# Side-chain substitutions in a minibinder against a Morganella morganii DUF1460 protein

The target is a DUF1460 domain-containing protein from Morganella morganii; the sequence shown may be one domain of it. The site comprises helical segments near its N terminus and neighboring loops and strands. The binder has 85 residues.

Target sequence: MGSPGSPEILVADLNALDCFTFLDYTEALKRSPQQQNFRNRLMHIRYKNGEVNYYQRRHFLSDWVSGPQPVAQDITRQLSPDYRVTHKMLNQKKNGSRYIPDIPVTARDITWLPVSALTPAVLSQLQTGDYIGIYSDRPGLDVSHAGVIIRTPDGLFLRNASSKRNEQRVIDSPLRTYLQNKTGIVVYRSAFAP

Starting binder: GYDFDKIMKIVAKNVKPEKFKTEEEFKDYRMMIAILILLDPKYKKEFEKKFKNGSERVKELFKKALKDVEYFKKDGVFLAEVENN

The predicted pose of the binder on its target:
């Protein structure tokens, strides 16, 4: 899902791509509310080492917590001892072909919490601005969708790029309800120290 | 964690013609406003209040940010991002 004239027209059927772009912008906004560095922050968040090209783009949410200059810290295992670790060959489909053309297959351990592990005590540790990835059982994918935690006096919400009916609010869509039919989550916390 | 209400206030305070004289600066503020509204629809009303008596340039900025919100809901791509690639 790229823009016209963009060489990064990726597989449009990956919902994580649309929501992932939203997360890139959210993190850039956190790092540059005065504007003057916003575009530069966005490029360094979206691209490894700030090198704007297809091969340096962070194509998978778990790229955010990998490498020498991570965008976020994977806090998933700190939230609960009931975490699981699944070895993935990222980008490799079951038949051996690739989801994203010309991007290497990368062996990666994905740490995630099953939905059954999300007790009130675990949920109380989530902060507004934390990133949630919906863990995917599909071979070669780390997450299927992603969003931002919003904590309000009325409860804990997952904000994602959803056009639920004709309303654009998340206050009435509590996190637990959203997760009822999901396998589990990853939780990434911004590495930026304000 | 982060305080998006504080971020919204900083963004709104800095949306002035003298702070986005270049097209790049204009696009950055436009994108930042759109992102905040996508995070929480309440920010649309708060920006409306802040920009009610703004210059024509500020009103133009806000109008374009609202269009970006609508396009993102449909296509997942901001118009300002297209111009940057």
């Amino acid at each position: 899902m790229g823009s016209p004239g963009s060489p990064e027209i990726l597989v449009a059927d990956l919902n994580a791509l649309d929501c992932f772009t939203f997360l890139d912008y959210t993190e850039a906004l956190k790092r540059s509310p005065q504007q003057q560095n916003f575009r530069n922050r966005l490029m360094h968040i979206r691209y490894k080492n700030g090198e704007v090209n297809y091969y340096q783009r962070r194509h998978f949410l778990s790229d955010w917590v990998s490498g020498p200059q991570p965008v976020a810290q994977d806090i998933t295992r700190q939230l609960s001892p009931d975490y699981r670790v699944t070895h993935k060959m990222l980008n490799q489909k079951k038949n051996g072909s690739r989801y994203i053309p010309d991007i290497p297959v990368t062996a990666r351990d994905i740490t995630w919490l099953p939905v059954s592990a999300l007790t009130p005590a675990v949920l109380s540790q989530l902060q507004t601005g934390d990133y949630i990835g919906i863990y995917s059982d599909r071979p070669g994918l780390d997450v299927s969708h992603a969003g931002v935690i919003i904590r309000t006096p009325d409860g804990l919400f997952l904000r994602n790029a959803s056009s639920k009916r004709n309303e654009q609010r998340v206050i009435d869509s509590p996190l637990r309800t959203y997760l009822q039919n999901k396998t589990g989550i990853v939780v990434y916390r911004s590495a930026f120290a304000p | 964690g982060y305080d998006f209400d504080k971020i919204m206030k900083i963004v709104a305070k800095n949306v002035k013609p003298e702070k986005f004289k270049t097209e790049e600066e204009f696009k950055d503020y436009r994108m930042m406003i759109a992102i905040l509204i996508l995070l929480d629809p309440k920010y649309k009303k708060e920006f409306e209040k802040k920009f009610k008596n703004g210059s024509e340039r500020v009103k133009e900025l806000f109008k374009k940010a609202l269009k970006d919100v609508e396009y993102f809901k449909k296509d997942g791509v901001f118009l300002a991002e297209v111009e940057n690639n």

All structures and binding effects described here are computed predictions, not measurements. Each candidate is made from, and compared with, the incumbent, the best design up to that point. Substitutions are always in the binder.

## I35->N and I37->V

Both positions lie in binder helix 2. I35 packs against target Y25, L29 and F38, while I37 makes no steady contact. Modeling suggests that the binder loses affinity with these substitutions. No reliable pose emerges. An amide may suit this hydrophobic patch poorly, but its effect cannot be separated from that of V37.

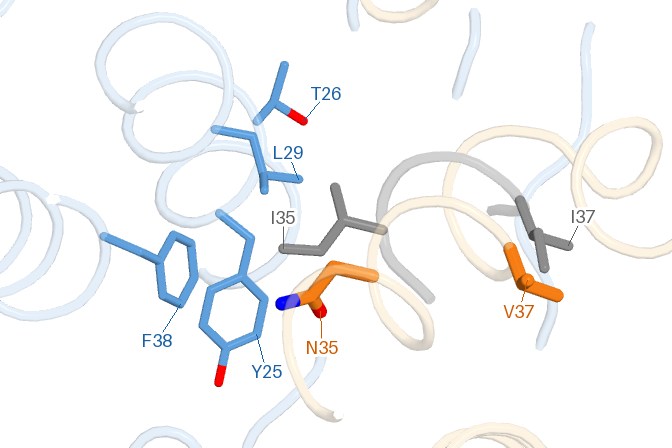
I35->N and I37->V with target Y25, L29 and F38; in close-ups, old side chains are gray, new ones orange and target residues blue. The close-ups each come from a single predicted structure, whose polar contacts are dashed; the discussion ignores those that don't recur across predictions.

## Y2->F

Y2, in the binder's N-terminal loop, rests against target K30, F192 and P194 and forms a backbone hydrogen bond with T128. The predicted verdict is roughly neutral for binding, and the incumbent stays. The pose shifts: F2 lies against target T26 and K30, binder F4 leaves target I150, and binder Y29 leaves target Q35. The tyrosine hydroxyl appears dispensable in this setting.

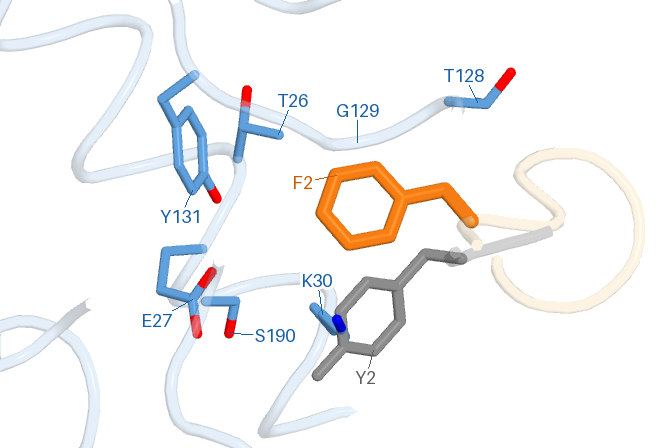
Y2->F with target T26, K30 and T128.

## M31->S

M31, in binder helix 2, lies against target Y25 and F38. The bottom line is much poorer predicted binding. The complex cannot be modeled with confidence. Serine is probably too short and polar to cover these aromatic rings as methionine does.

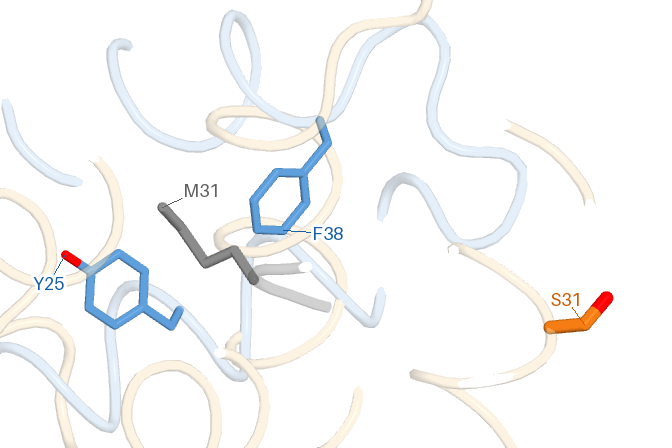
M31->S, laid onto the incumbent's pose, with target Y25 and F38.

## I10->E and I35->S

I10, in binder helix 1, touches target loop residues P33 and Q34; I35 contacts target Y25, L29 and F38. In the model, the binder gains a great deal of affinity, and this candidate becomes the incumbent.

E10 hydrogen-bonds to target Q34, and S35 contacts only L29. In the shifted pose, binder M8 and V11 reach target L29, and M8 also reaches K30. Binder Y2 loses its backbone bond to target T128, while binder F4 and I7 leave target I150 and L29, respectively. Glutamate plausibly suits the polar Q34, and serine, smaller than isoleucine or asparagine, may let the helices settle differently. Neither substitution can be credited alone.

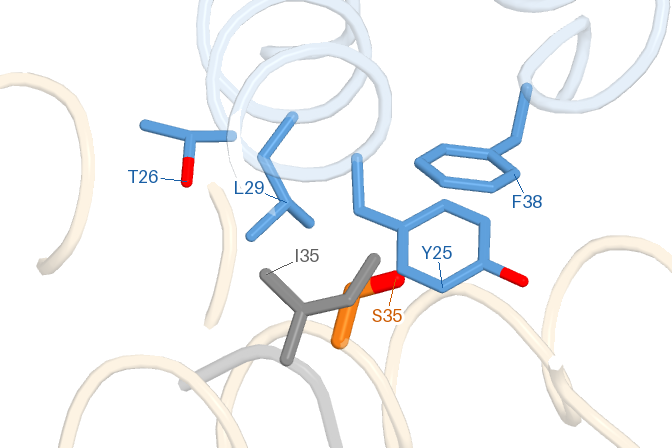
I35->S with target Y25, T26, L29 and F38.

## L36->V and F72->M

L36, in binder helix 2, contacts target L29. F72, in helix 4, nestles among target D18, T21, Y25, A161 and Q168. This pair is computed to be strongly destabilizing for binding. Its placement on the target is uncertain. Valine is shorter and less favorable in a helix, and methionine lacks the broad ring, so either could be responsible.

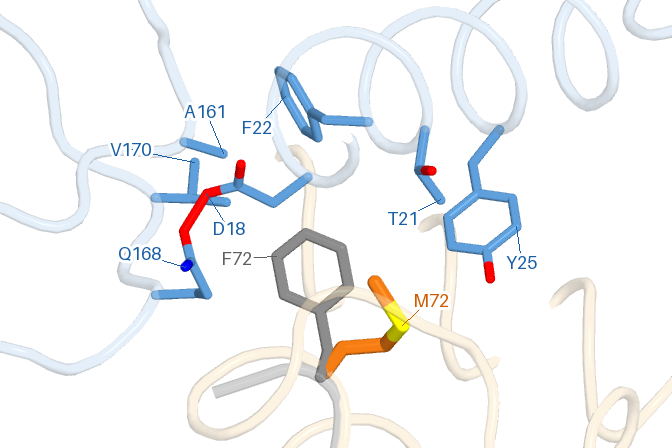
F72->M, laid onto the incumbent's pose, with target D18, T21, Y25, A161 and Q168.

## K27->I and M31->L

In binder helix 2, K27 lies against target R39 despite their like charges, and M31 contacts target F38 and R39. The net result is far weaker predicted binding. I27 only grazes R39, whereas L31 keeps both neighbors. Binder F4 loses target G129, and binder M8 loses target L29 and K30. Any relief of repulsion seems outweighed, perhaps because branched side chains fit less well than flexible, unbranched ones.

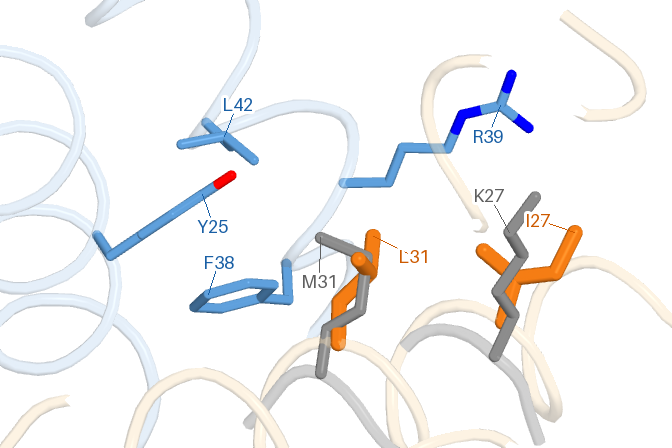
K27->I and M31->L with target F38 and R39.

## D28->P

D28, in binder helix 2, touches target Q36 and F38 and holds target R39 through a salt bridge and a hydrogen bond to its backbone. Modeling suggests a large loss of affinity. No dependable bound structure is found. Proline removes the carboxylate and probably distorts the helix as well.

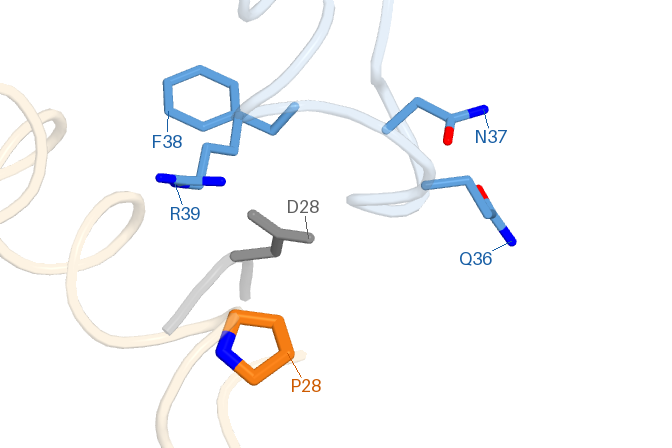
D28->P with target Q36, F38 and R39.

## Y2->F and L36->R

In the incumbent, binder Y2 rests on target T128 and binder L36 on target L29. The computed verdict is sharply destabilizing for binding. The pose is unresolved. A charged arginine beside L29 is the likelier cause, since Y2->F alone is about neutral, although that result comes from the starting design.

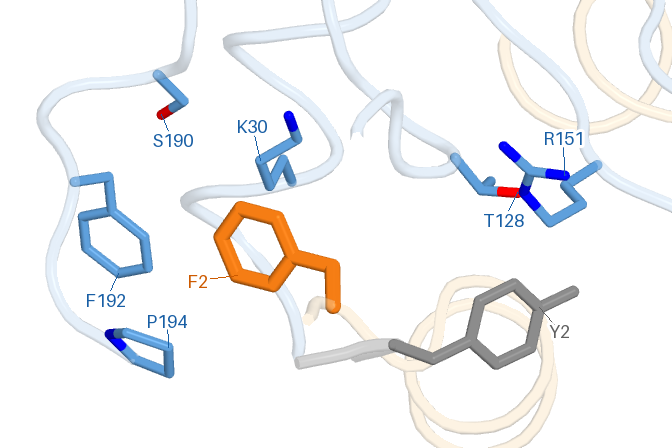
Y2->F with target K30, T128, F192 and P194.

## E10->Q and L39->G

Binder E10 hydrogen-bonds to target Q34. L39, in binder helix 2, packs against target F22 and forms a backbone hydrogen bond to R159. Overall, predicted binding is much poorer. The model gives no trustworthy pose. Glutamine can still form hydrogen bonds, so suspicion falls on glycine, which removes the side chain covering F22 and may loosen the helix.

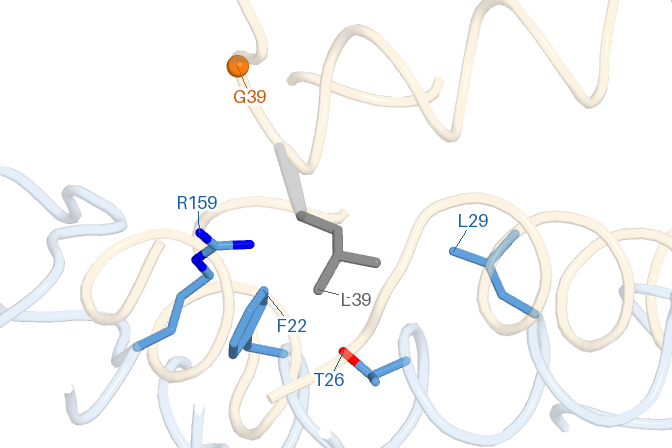
L39->G, laid onto the incumbent's pose, with target F22 and R159.

## N14->Y and E81->P

N14, in binder helix 1, hydrogen-bonds to the backbone of target P33. E81, in a binder loop, touches and hydrogen-bonds to target Y25 and forms a salt bridge with R46. Modeling indicates that the binder loses much of its affinity. No confident placement results. Both substitutions replace polar partners of the target, and either loss could matter.

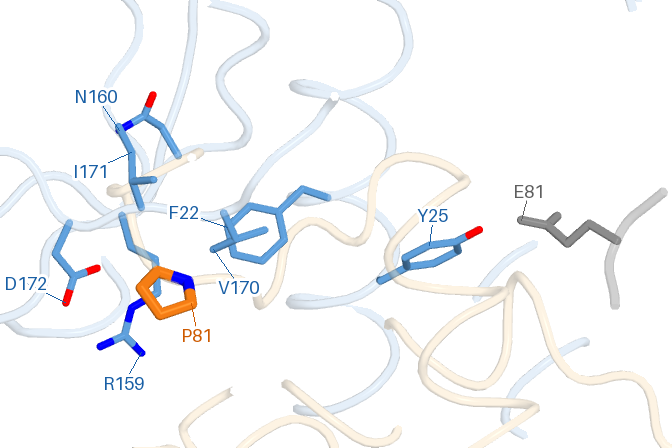
E81->P, laid onto the incumbent's pose, with target F22, Y25 and R159.

## N14->Y and F78->A

Binder N14 bonds to the backbone of target P33, while binder loop residue F78 lies against target Y25 and makes a backbone hydrogen bond to it. The pair is predicted to destabilize binding severely. The bound arrangement is again uncertain. Tyrosine may be too bulky beside P33, or alanine too small to cover Y25.

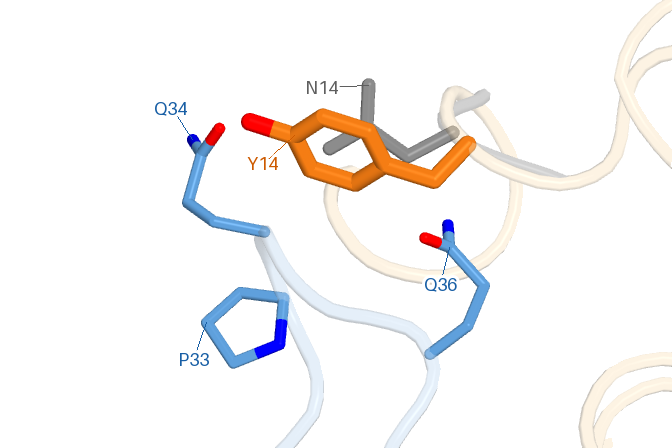
N14->Y, laid onto the incumbent's pose, with target P33, Q34 and Q36.

## Y2->I and F78->V

These binder loop residues contact separate regions, Y2 at target T128 and F78 at target Y25. The bottom line is far poorer computed binding. No credible pose is obtained. Both replacements remain hydrophobic but are shorter and branch next to the backbone, which may restrict their reach.

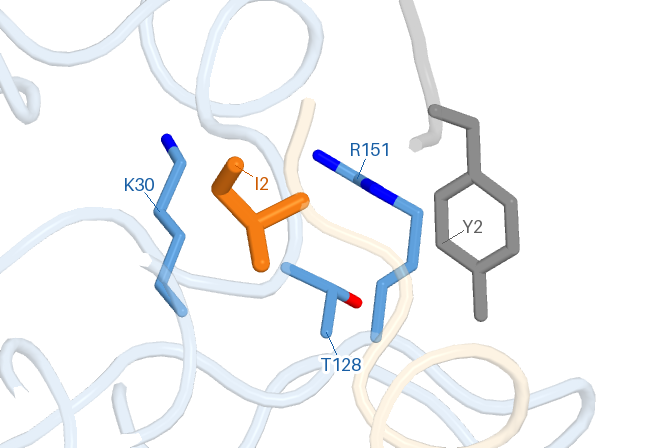
Y2->I, laid onto the incumbent's pose, with target K30, T128 and R151.

## F78->M

Binder F78 meets target Y25 through packing and a backbone hydrogen bond. Modeling suggests that the binder gains affinity, and this candidate becomes the incumbent.

M78 preserves both interactions. At the binder's N terminus, G1 gains a backbone hydrogen bond to target Q127, and Y2 bonds to the backbones of target T128 and F192. Binder M8 and V11 leave target L29, and M8 also leaves K30. Methionine, longer than alanine or valine and more flexible than phenylalanine, may cover Y25 while letting the binder adjust, though the local contacts do not explain the gain.

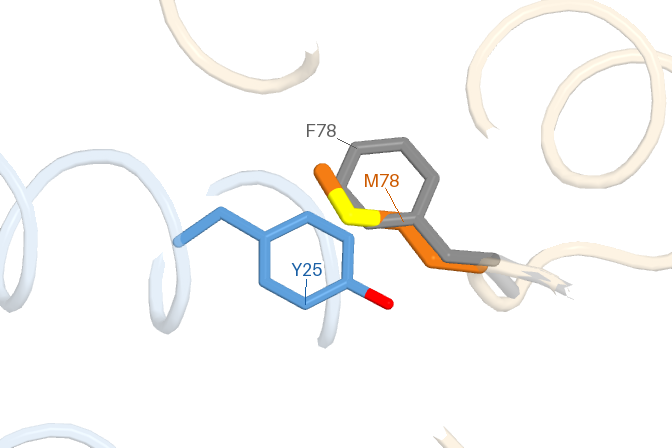
F78->M with target Y25.

## Y29->S

Y29, in binder helix 2, only brushes target Q36. The predicted verdict is destabilizing for binding. S29 gains a hydrogen bond to target Q35, but binder E10 loses its packing on target Q34, and binder K27 approaches the like-charged target R39. The new bond apparently does not offset these changes; the ring may also support the binder's fold.

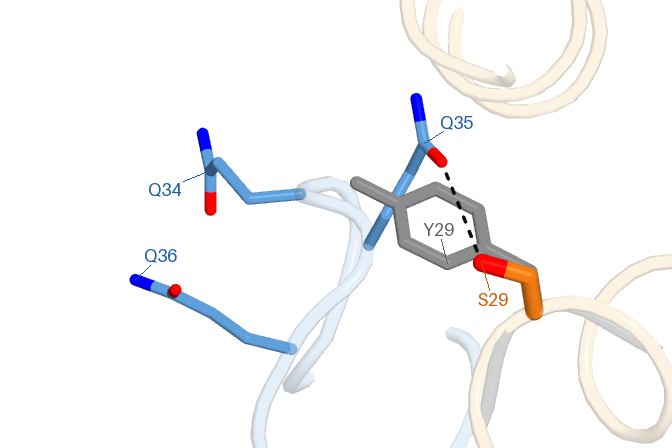
Y29->S with target Q34, Q35 and Q36.

## M31->F

Binder M31 sits against target F38 and R39. The result is much weaker predicted binding. F31 keeps both neighbors, but the pose shifts. Binder I7 and M8 reach target K30, and M8 also reaches L29, while binder G1 and Y2 lose their hydrogen bonds to target Q127, T128 and F192. Together with the serine and leucine candidates, this suggests a need for methionine's length and flexibility beyond hydrophobicity alone.

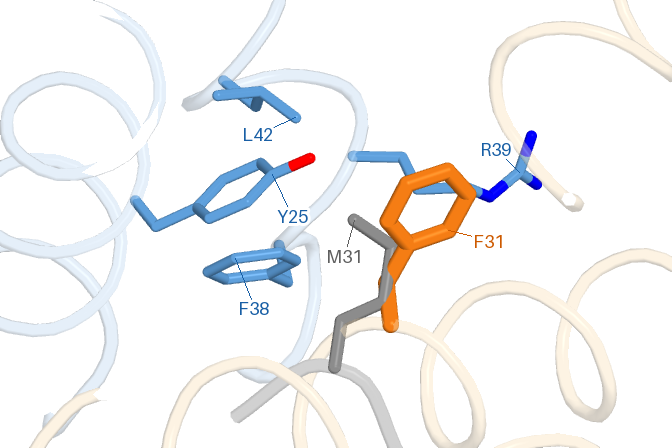
M31->F with target Y25, F38 and R39.

## The final design and what the target favors

The best design carries I10->E, I35->S and F78->M. It is predicted to bind far better than the start, with a confidently modeled interface.

Final binder: GYDFDKIMKEVAKNVKPEKFKTEEEFKDYRMMIASLILLDPKYKKEFEKKFKNGSERVKELFKKALKDVEYFKKDGVMLAEVENN

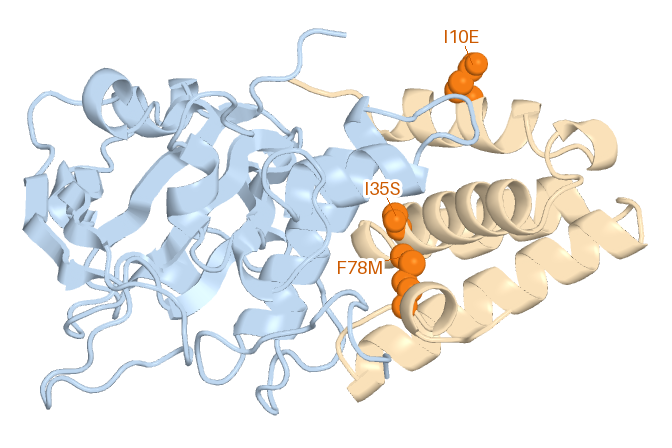
The final complex, with the target pale blue, the binder pale orange and side chains that differ from the start as orange spheres.

The predictions favor hydrophobic coverage of target F22, Y25, L29 and F38, supplied by binder M31, M32, L36, L38, L39, F72 and M78. Methionine is preferred at binder positions 31 and 78, the only choices among these residues tested by single substitution. Small S35 beside target L29 and polar E10 beside target Q34 are favored as a pair.

Around this core, the models support acidic binder D28 and E81 facing target R39 and R46, and an aromatic residue at binder position 2, whose loop hydrogen-bonds to target Q127, T128 and F192. They disfavor proline at binder position 28, serine at 29, and serine or phenylalanine at 31. With less certainty, because the substitutions come in pairs, they also disfavor charge at 36, tyrosine at 14, proline at 81, and shorter side chains at 36, 39 or 78.